# Binder design against the Bacteroidota exodeoxyribonuclease 7 small subunit

Target sequence: MAKKKQLGYEESLQKLEQILNRVENEDIPIDQLTELVSESMELLKNCKSMLKGAENKVEEAFNEMDD

Starting binder: DDDVDKLVKKLAKIVKVYLRFIIKAIKIIKKIIDDMRATEDDDDDDVDRDVYREVLRRLIDLDFDLDELIDFMYEIIYIIQYLMNYLDDDDDDD

Folding the sequences together gives this model.
């Protein structure tokens, strides 16, 4: 993943909304529900990683200003 | 077992609720980052320290919220796996 990329959040949101739509509109067998939850968690972890990158950049800018 | 079917449906309903929270949280994070980038990339980018402090605080709060969501997702997986094991044992009639 390159630096801050809006496409990463957009793609993750799109996939998460697809998972939500399946869970809302289909009878999901219990084993498939596990897979959907795991995929959702992986997408969330990816977004958290990008969030951590943004935190680090803001923290670096803040530290260069010296409070 | 009818009770197991009811539990699976309740679990799916809970998963739906948390997916909506996850989607909302990610949208908020995206908006904060987009707003910050628009301010920072401007040639008129006299961004003061208080703005960076507030953005950092909001991002850290959201990071904590995402950690809580991840922890809950692990609990859901554990419950689902418990039910799957129960269903495997349930093909022996007592």

Every structure and binding outcome here comes from prediction, and nothing has been measured.

## 1. Binder positions 60 and 74

The mutant with I60->R and Y74->I, both in helix 2, is predicted to bind worse than the starting binder, which remains the working design. R60 gains salt bridges to target E55 and E59. However, I74 only grazes target M41 and loses the tyrosine's hydrogen bond to target K45, which may outweigh that gain.

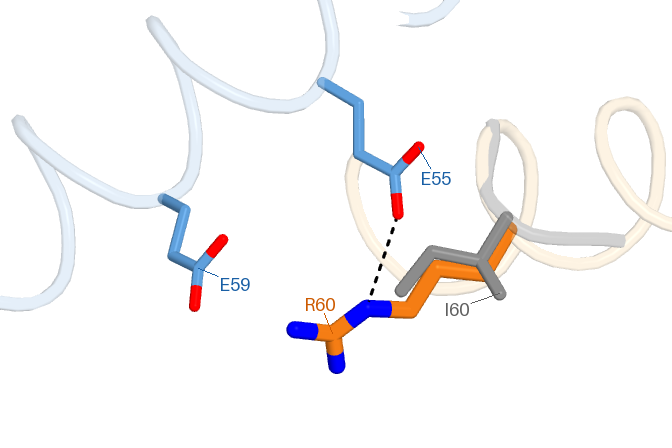
I60->R beside target E55 and E59, with the old side chain gray, the new one orange and target residues blue. Throughout, dashed lines are the polar contacts of just the one model drawn; the text goes by what most predictions agree on, which may be fewer bonds.

## 2. Binder positions 52 and 63

Y52->F with D63->G, in helix 2, is predicted to be tolerated, with no net gain. The ring at 52 moves from target A61 and M65 to F62. Glycine gives up a salt bridge to target K48 but also removes a negative charge near target E55, so the effects may cancel.

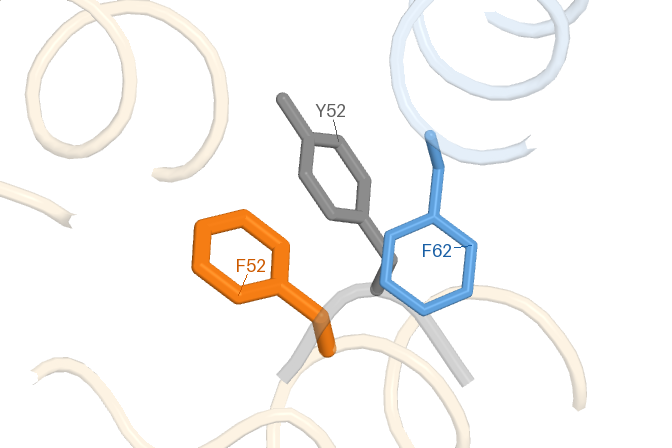
Y52->F near target F62, with the old binder overlaid on the new pose.

## 3. Binder positions 49 and 56

The helix 2 pair R49->K and L56->V comes out behind in the prediction. K49 keeps target M65 but loses F62 and D66, while V56 keeps target V58 but loses E55 and E59. The shorter side chains probably cover too little of this helix.

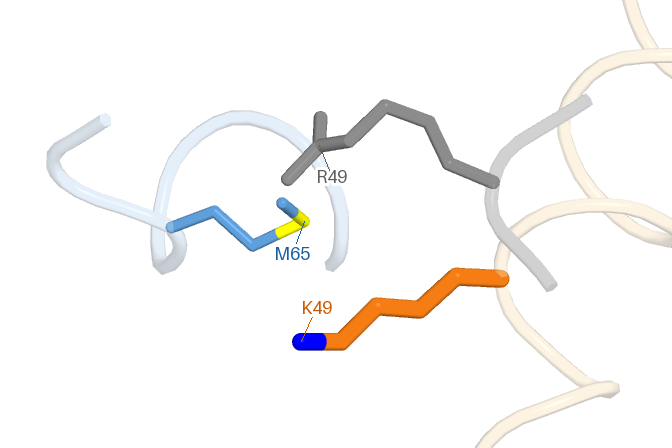
R49->K near target M65, with the old binder overlaid on the new pose.

## 4. Binder positions 34 and 37

D34->S and R37->Y, in helix 1, leave predicted binding about the same. Serine drops the hydrogen bond to target Q6, and tyrosine only brushes target K57. This edge of the interface seems to contribute little.

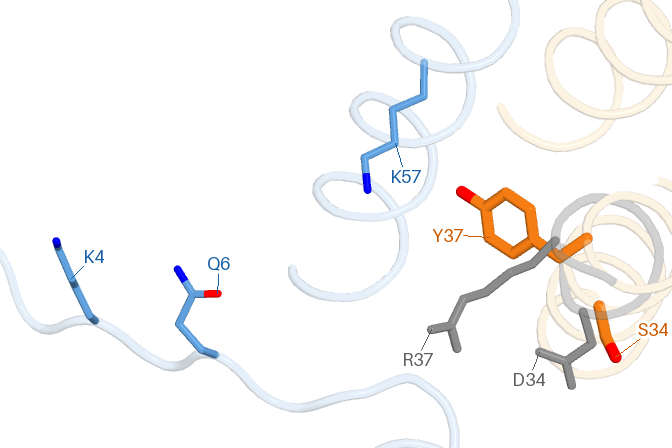
R37->Y and D34->S with target K4, Q6 and K57.

## 5. Binder positions 74 and 77

Y74->L with I77->K, in helix 2, is predicted to be advantageous, and this mutant becomes the working design. L74 loses target K45 but stays against M41, which the branched isoleucine of mutant 1 hardly reached. K77 trades nonpolar contact with target V37, S38 and M41 for a hydrogen bond to S38. A polar tip may suit that serine, though neither replacement is tested alone.

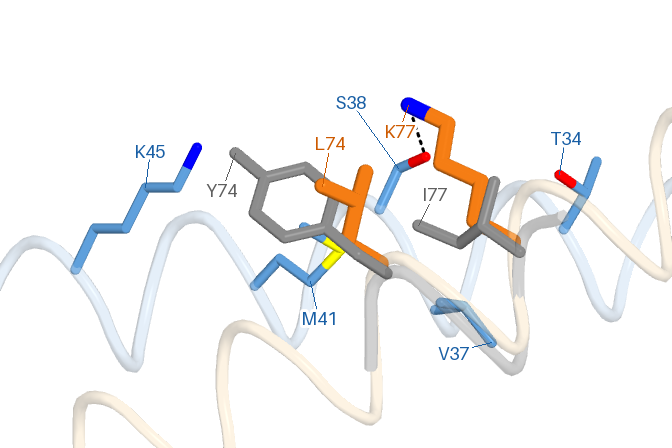
I77->K and Y74->L with target T34, V37, S38, M41 and K45.

## 6. Binder positions 22 and 60

Combining I22->V in helix 1 with I60->T in helix 2 is predicted to be damaging. V22 still meets target L16 and L44, and position 60 stays marginal to target E55. Binder L87 loses target I30, but the local contacts offer no clear explanation.

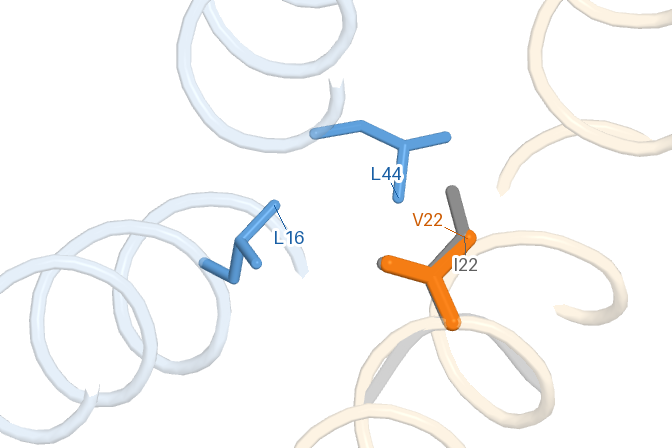
I22->V beside target L16 and L44.

## 7. Binder positions 20 and 49

With R20->A in helix 1 and R49->Y, the binder is predicted to bind worse. Alanine gives up contact with target L20 and a salt bridge to E24. Y49 retains target M65 but loses F62, as lysine did, suggesting that arginine's reach is useful here.

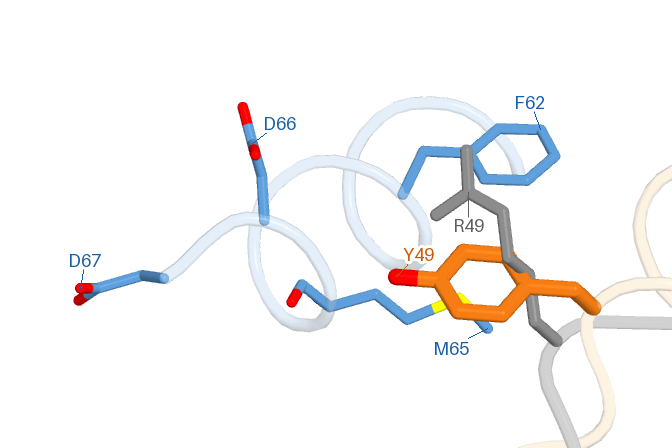
R49->Y with target F62, M65, D66 and D67.

## 8. Binder positions 16 and 83

K16->F in helix 1 plus L83->Y in helix 2 falls behind in the prediction. F16 spreads over target I19, L20, V23 and V37, but its neighbor V15 loses target L33 and V37. Y83 also lets go of target I30. The new ring at 16 may displace existing packing more than add to it.

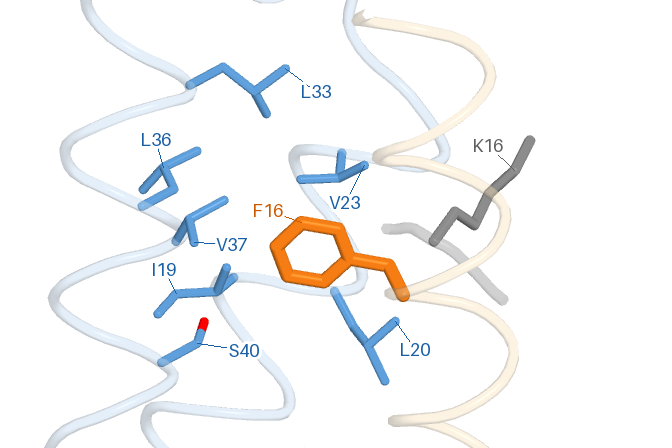
K16->F among target I19, L20, V23 and V37.

## 9. Binder positions 22 and 33

The prediction is level for I22->L with I33->V, both in helix 1, so the working design stays. L22 adds target C47 to L16 and L44, while the smaller V33 draws back from target Y9 and A54. A small gain may offset a small loss.

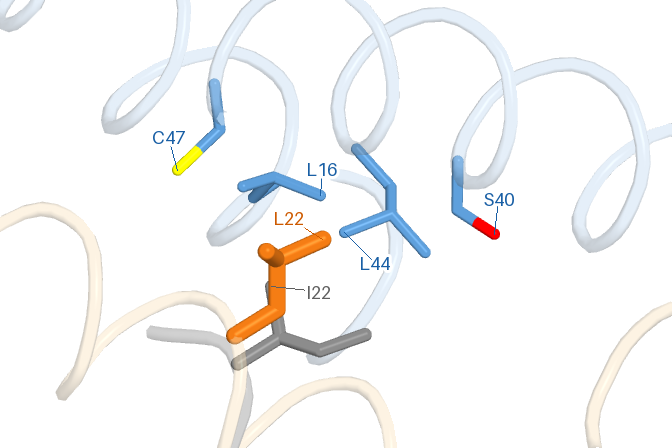
I22->L with target L16, S40, L44 and C47.

## 10. Binder positions 30 and 63

K30->M in helix 1 together with D63->L is predicted to be damaging. M30 lies against target Y9, whereas lysine met E10. L63 touches target K48, L51 and K52 but cannot form the salt bridge to K48. Glycine's tolerance of that same loss suggests another cause, perhaps leucine's bulk or the missing charge at 30.

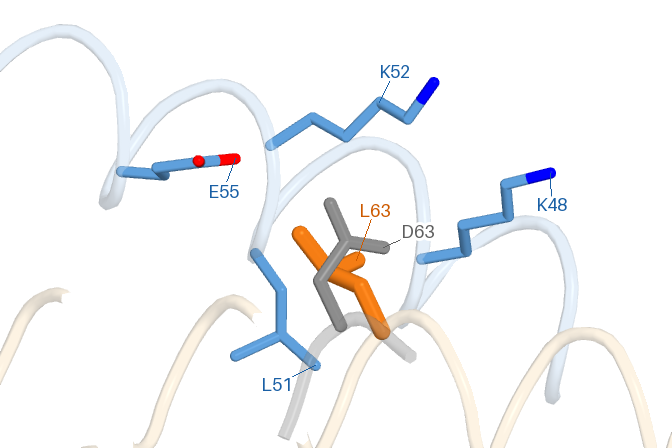
D63->L with target K48, L51, K52 and E55.

## 11. Binder positions 26 and 30

The helix 1 mutant with I26->R and K30->I is predicted to bind far worse. No reliable complex emerges, so its contacts are unknown. In the working design, I26 sits among target Y9, L13 and C47, and burying a charge in that nonpolar patch is a plausible cause.

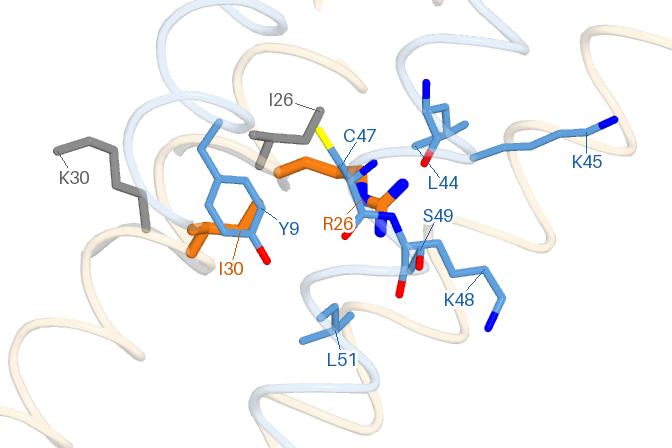
I26->R and K30->I overlaid on the working design's pose, near target Y9, L44, C47 and L51.

## 12. Binder positions 12 and 63

A12->L in helix 1 with D63->R comes out far behind in the prediction. L12 makes firmer contact with target L33. R63 pairs with target E55, but loses the K48 salt bridge and brings positive charge close to target K52. Binder L66 also loses target L44 and L51, so repulsion and disturbed packing may both contribute.

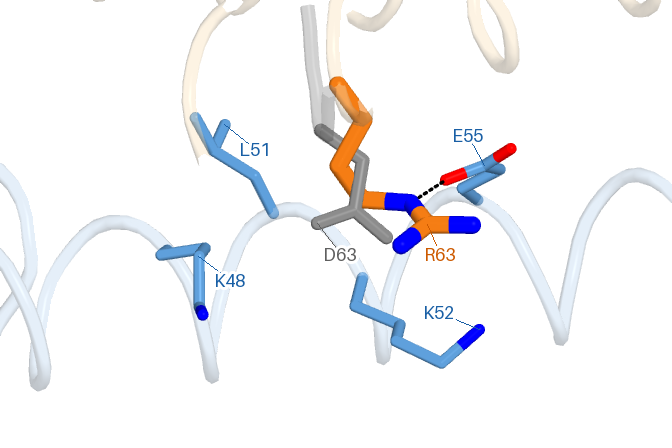
D63->R with target K48, L51, K52 and E55.

## 13. Binder positions 33 and 66

I33->L with L66->M in helix 2 is predicted to be tolerated but brings no advantage. Binder L33 keeps target Y9 and A54. M66 holds target L44 and K48 while exchanging L51 for C47. Both sites appear to accept a similar nonpolar side chain.

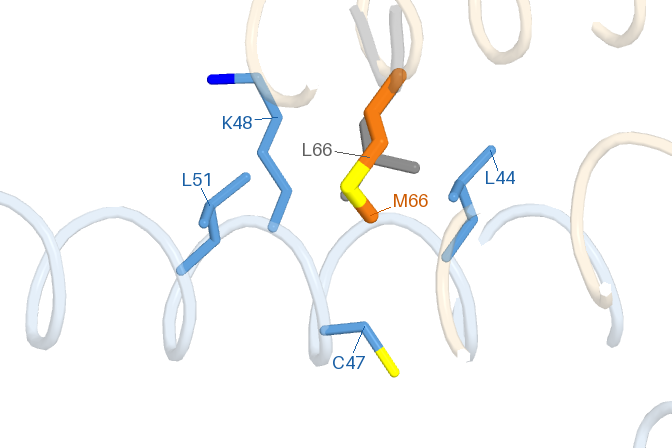
L66->M with target L44, C47, K48 and L51.

## 14. Binder positions 66 and 87

L66->H and L87->V, in helix 2, are predicted to be severely damaging, and the binder has no dependable placement. Before the change, L66 lies against target L44, K48 and L51, and L87 against target I30. A polar ring probably suits the patch at 66 less well than leucine or methionine, though V87 may share the blame.

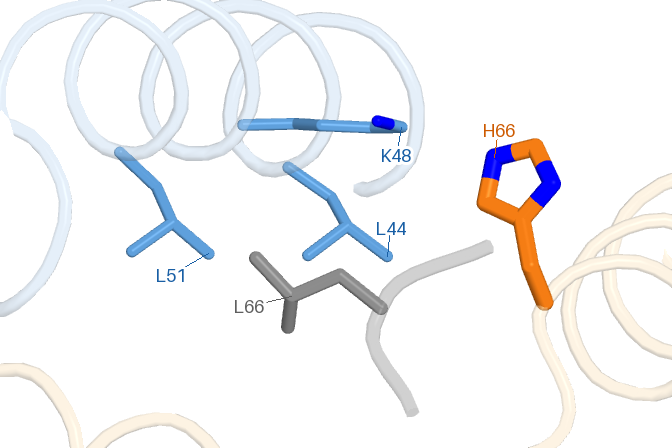
L66->H overlaid on the working design's pose, near target L44, K48 and L51.

## 15. Binder positions 23 and 83

Predicted binding is worse with I23->V in helix 1 and L83->F. Valine reaches target L13 and keeps E17, but loses L16 and L20. F83 scarcely meets target I30, echoing Y83 and suggesting that rings fit poorly there.

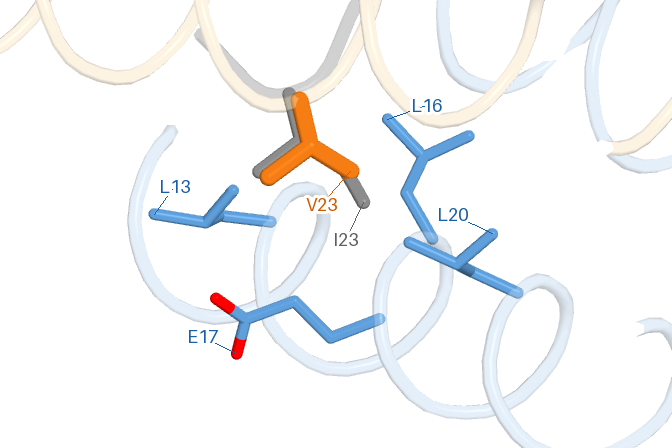
I23->V with target L13, L16, E17 and L20.

## 16. Binder positions 33 and 80

I33->V with I80->L in helix 2 comes out ahead in the prediction and becomes the working design. V33 keeps target Y9 but loses A54, while L80 meets the same target I30, L33 and T34 as isoleucine. The contacts do not explain the gain. Leucine may fit better or stabilize the helix, but its effect is not isolated.

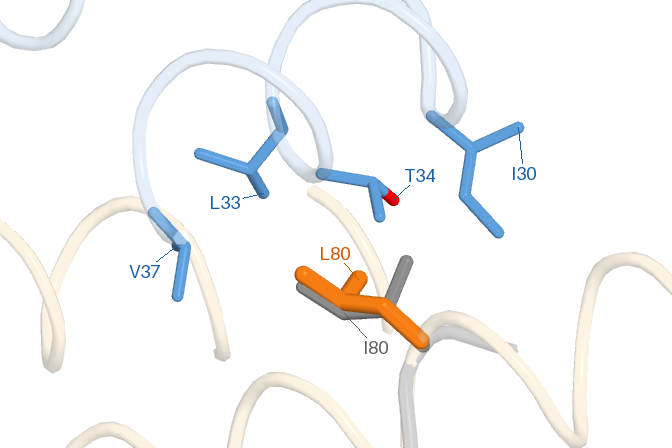
I80->L with target I30, L33, T34 and V37.

## 17. Binder positions 26 and 59

The mutant carrying I26->L and, in helix 2, L59->Y is predicted to bind worse. L26 adds target L44 and a backbone hydrogen bond to target Y9. Y59 hydrogen-bonds to the backbone of target L51 and reaches V58, but stops packing against L51 and A54. Binder V15, I22 and I29 also lose contacts, hinting at a poorer overall fit.

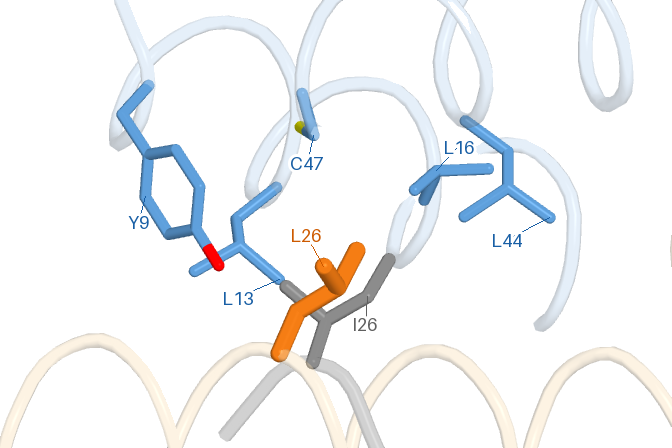
I26->L with target Y9, L13, L16, L44 and C47.

## 18. Binder positions 40 and 52

E40->A in helix 1 with Y52->H makes no real difference to the prediction. Neither residue at 40 engages the target steadily. H52 loses target F62 but keeps V58, A61 and M65, so various rings seem acceptable here.

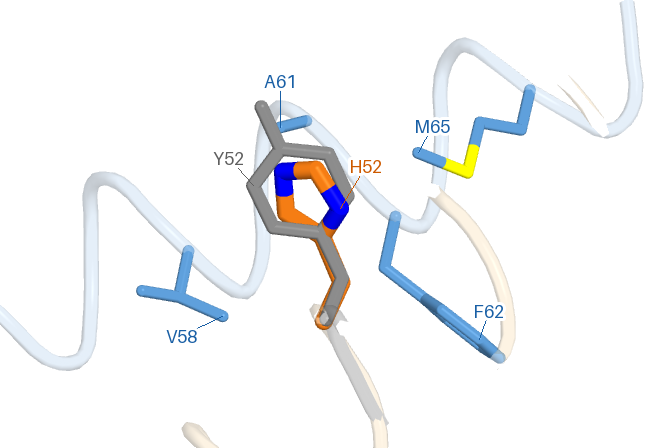
Y52->H with target V58, A61, F62 and M65.

## 19. Binder positions 59 and 67

L59->Y with D67->S, in helix 2, is predicted to bind much worse. Tyrosine again loses target A54, and S67 reduces a salt bridge with target K48 to a hydrogen bond. A bulky ring and weaker charge pairing may compound each other.

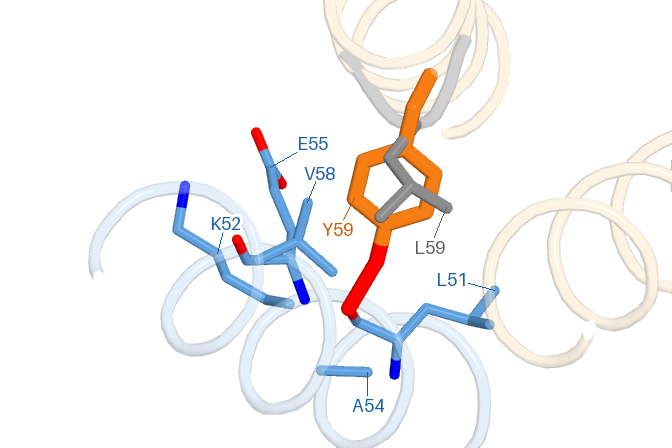
L59->Y with target L51, K52, A54, E55 and V58.

## The final design

Mutant 16 is the best overall, carrying I33->V, Y74->L, I77->K and I80->L. It is predicted to bind far better than the starting binder, with a confidently modelled interface.

Final sequence: DDDVDKLVKKLAKIVKVYLRFIIKAIKIIKKIVDDMRATEDDDDDDVDRDVYREVLRRLIDLDFDLDELIDFMLEIKYILQYLMNYLDDDDDDD

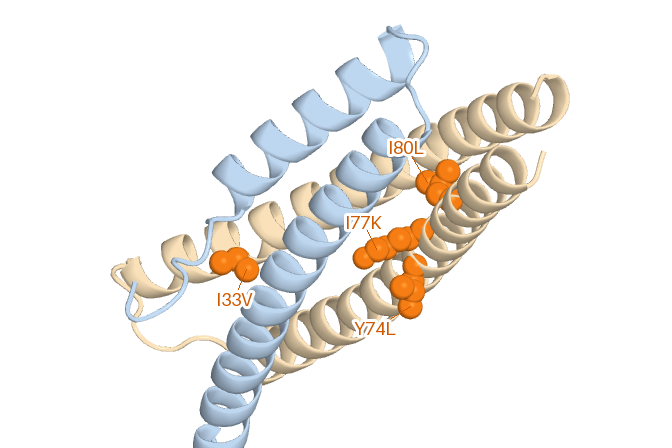
The final complex, with the target pale blue, the binder pale orange and side chains that differ from the start as orange spheres.

## What the target favors

The predictions favor two helices presenting a long aliphatic face, although paired replacements make individual preferences tentative. In helix 1, binder V15, L19, I22, I23 and I26 cover the surface formed by target Y9, L13, L16, L20, L33 and V37. In helix 2, binder L56, L59 and L66 follow target V58, L51 and L44, while L74 meets target M41, and L80 and L83 meet target I30. Binder position 52 accepts several rings.

Polar side chains are favored along the edges: binder R20 opposite target E24, R49 reaching target F62 and D67, K77 at target S38, and aspartates at 63 and 67 near target K48.

The predictions argue against charged or polar residues at binder 26 and 66, aromatic rings at 16, 59 and 83, and leucine or arginine at 63. Shortening binder 20, 22, 23, 56 or 67 also accompanies worse predicted binding. A new contact is not enough when established packing is lost elsewhere.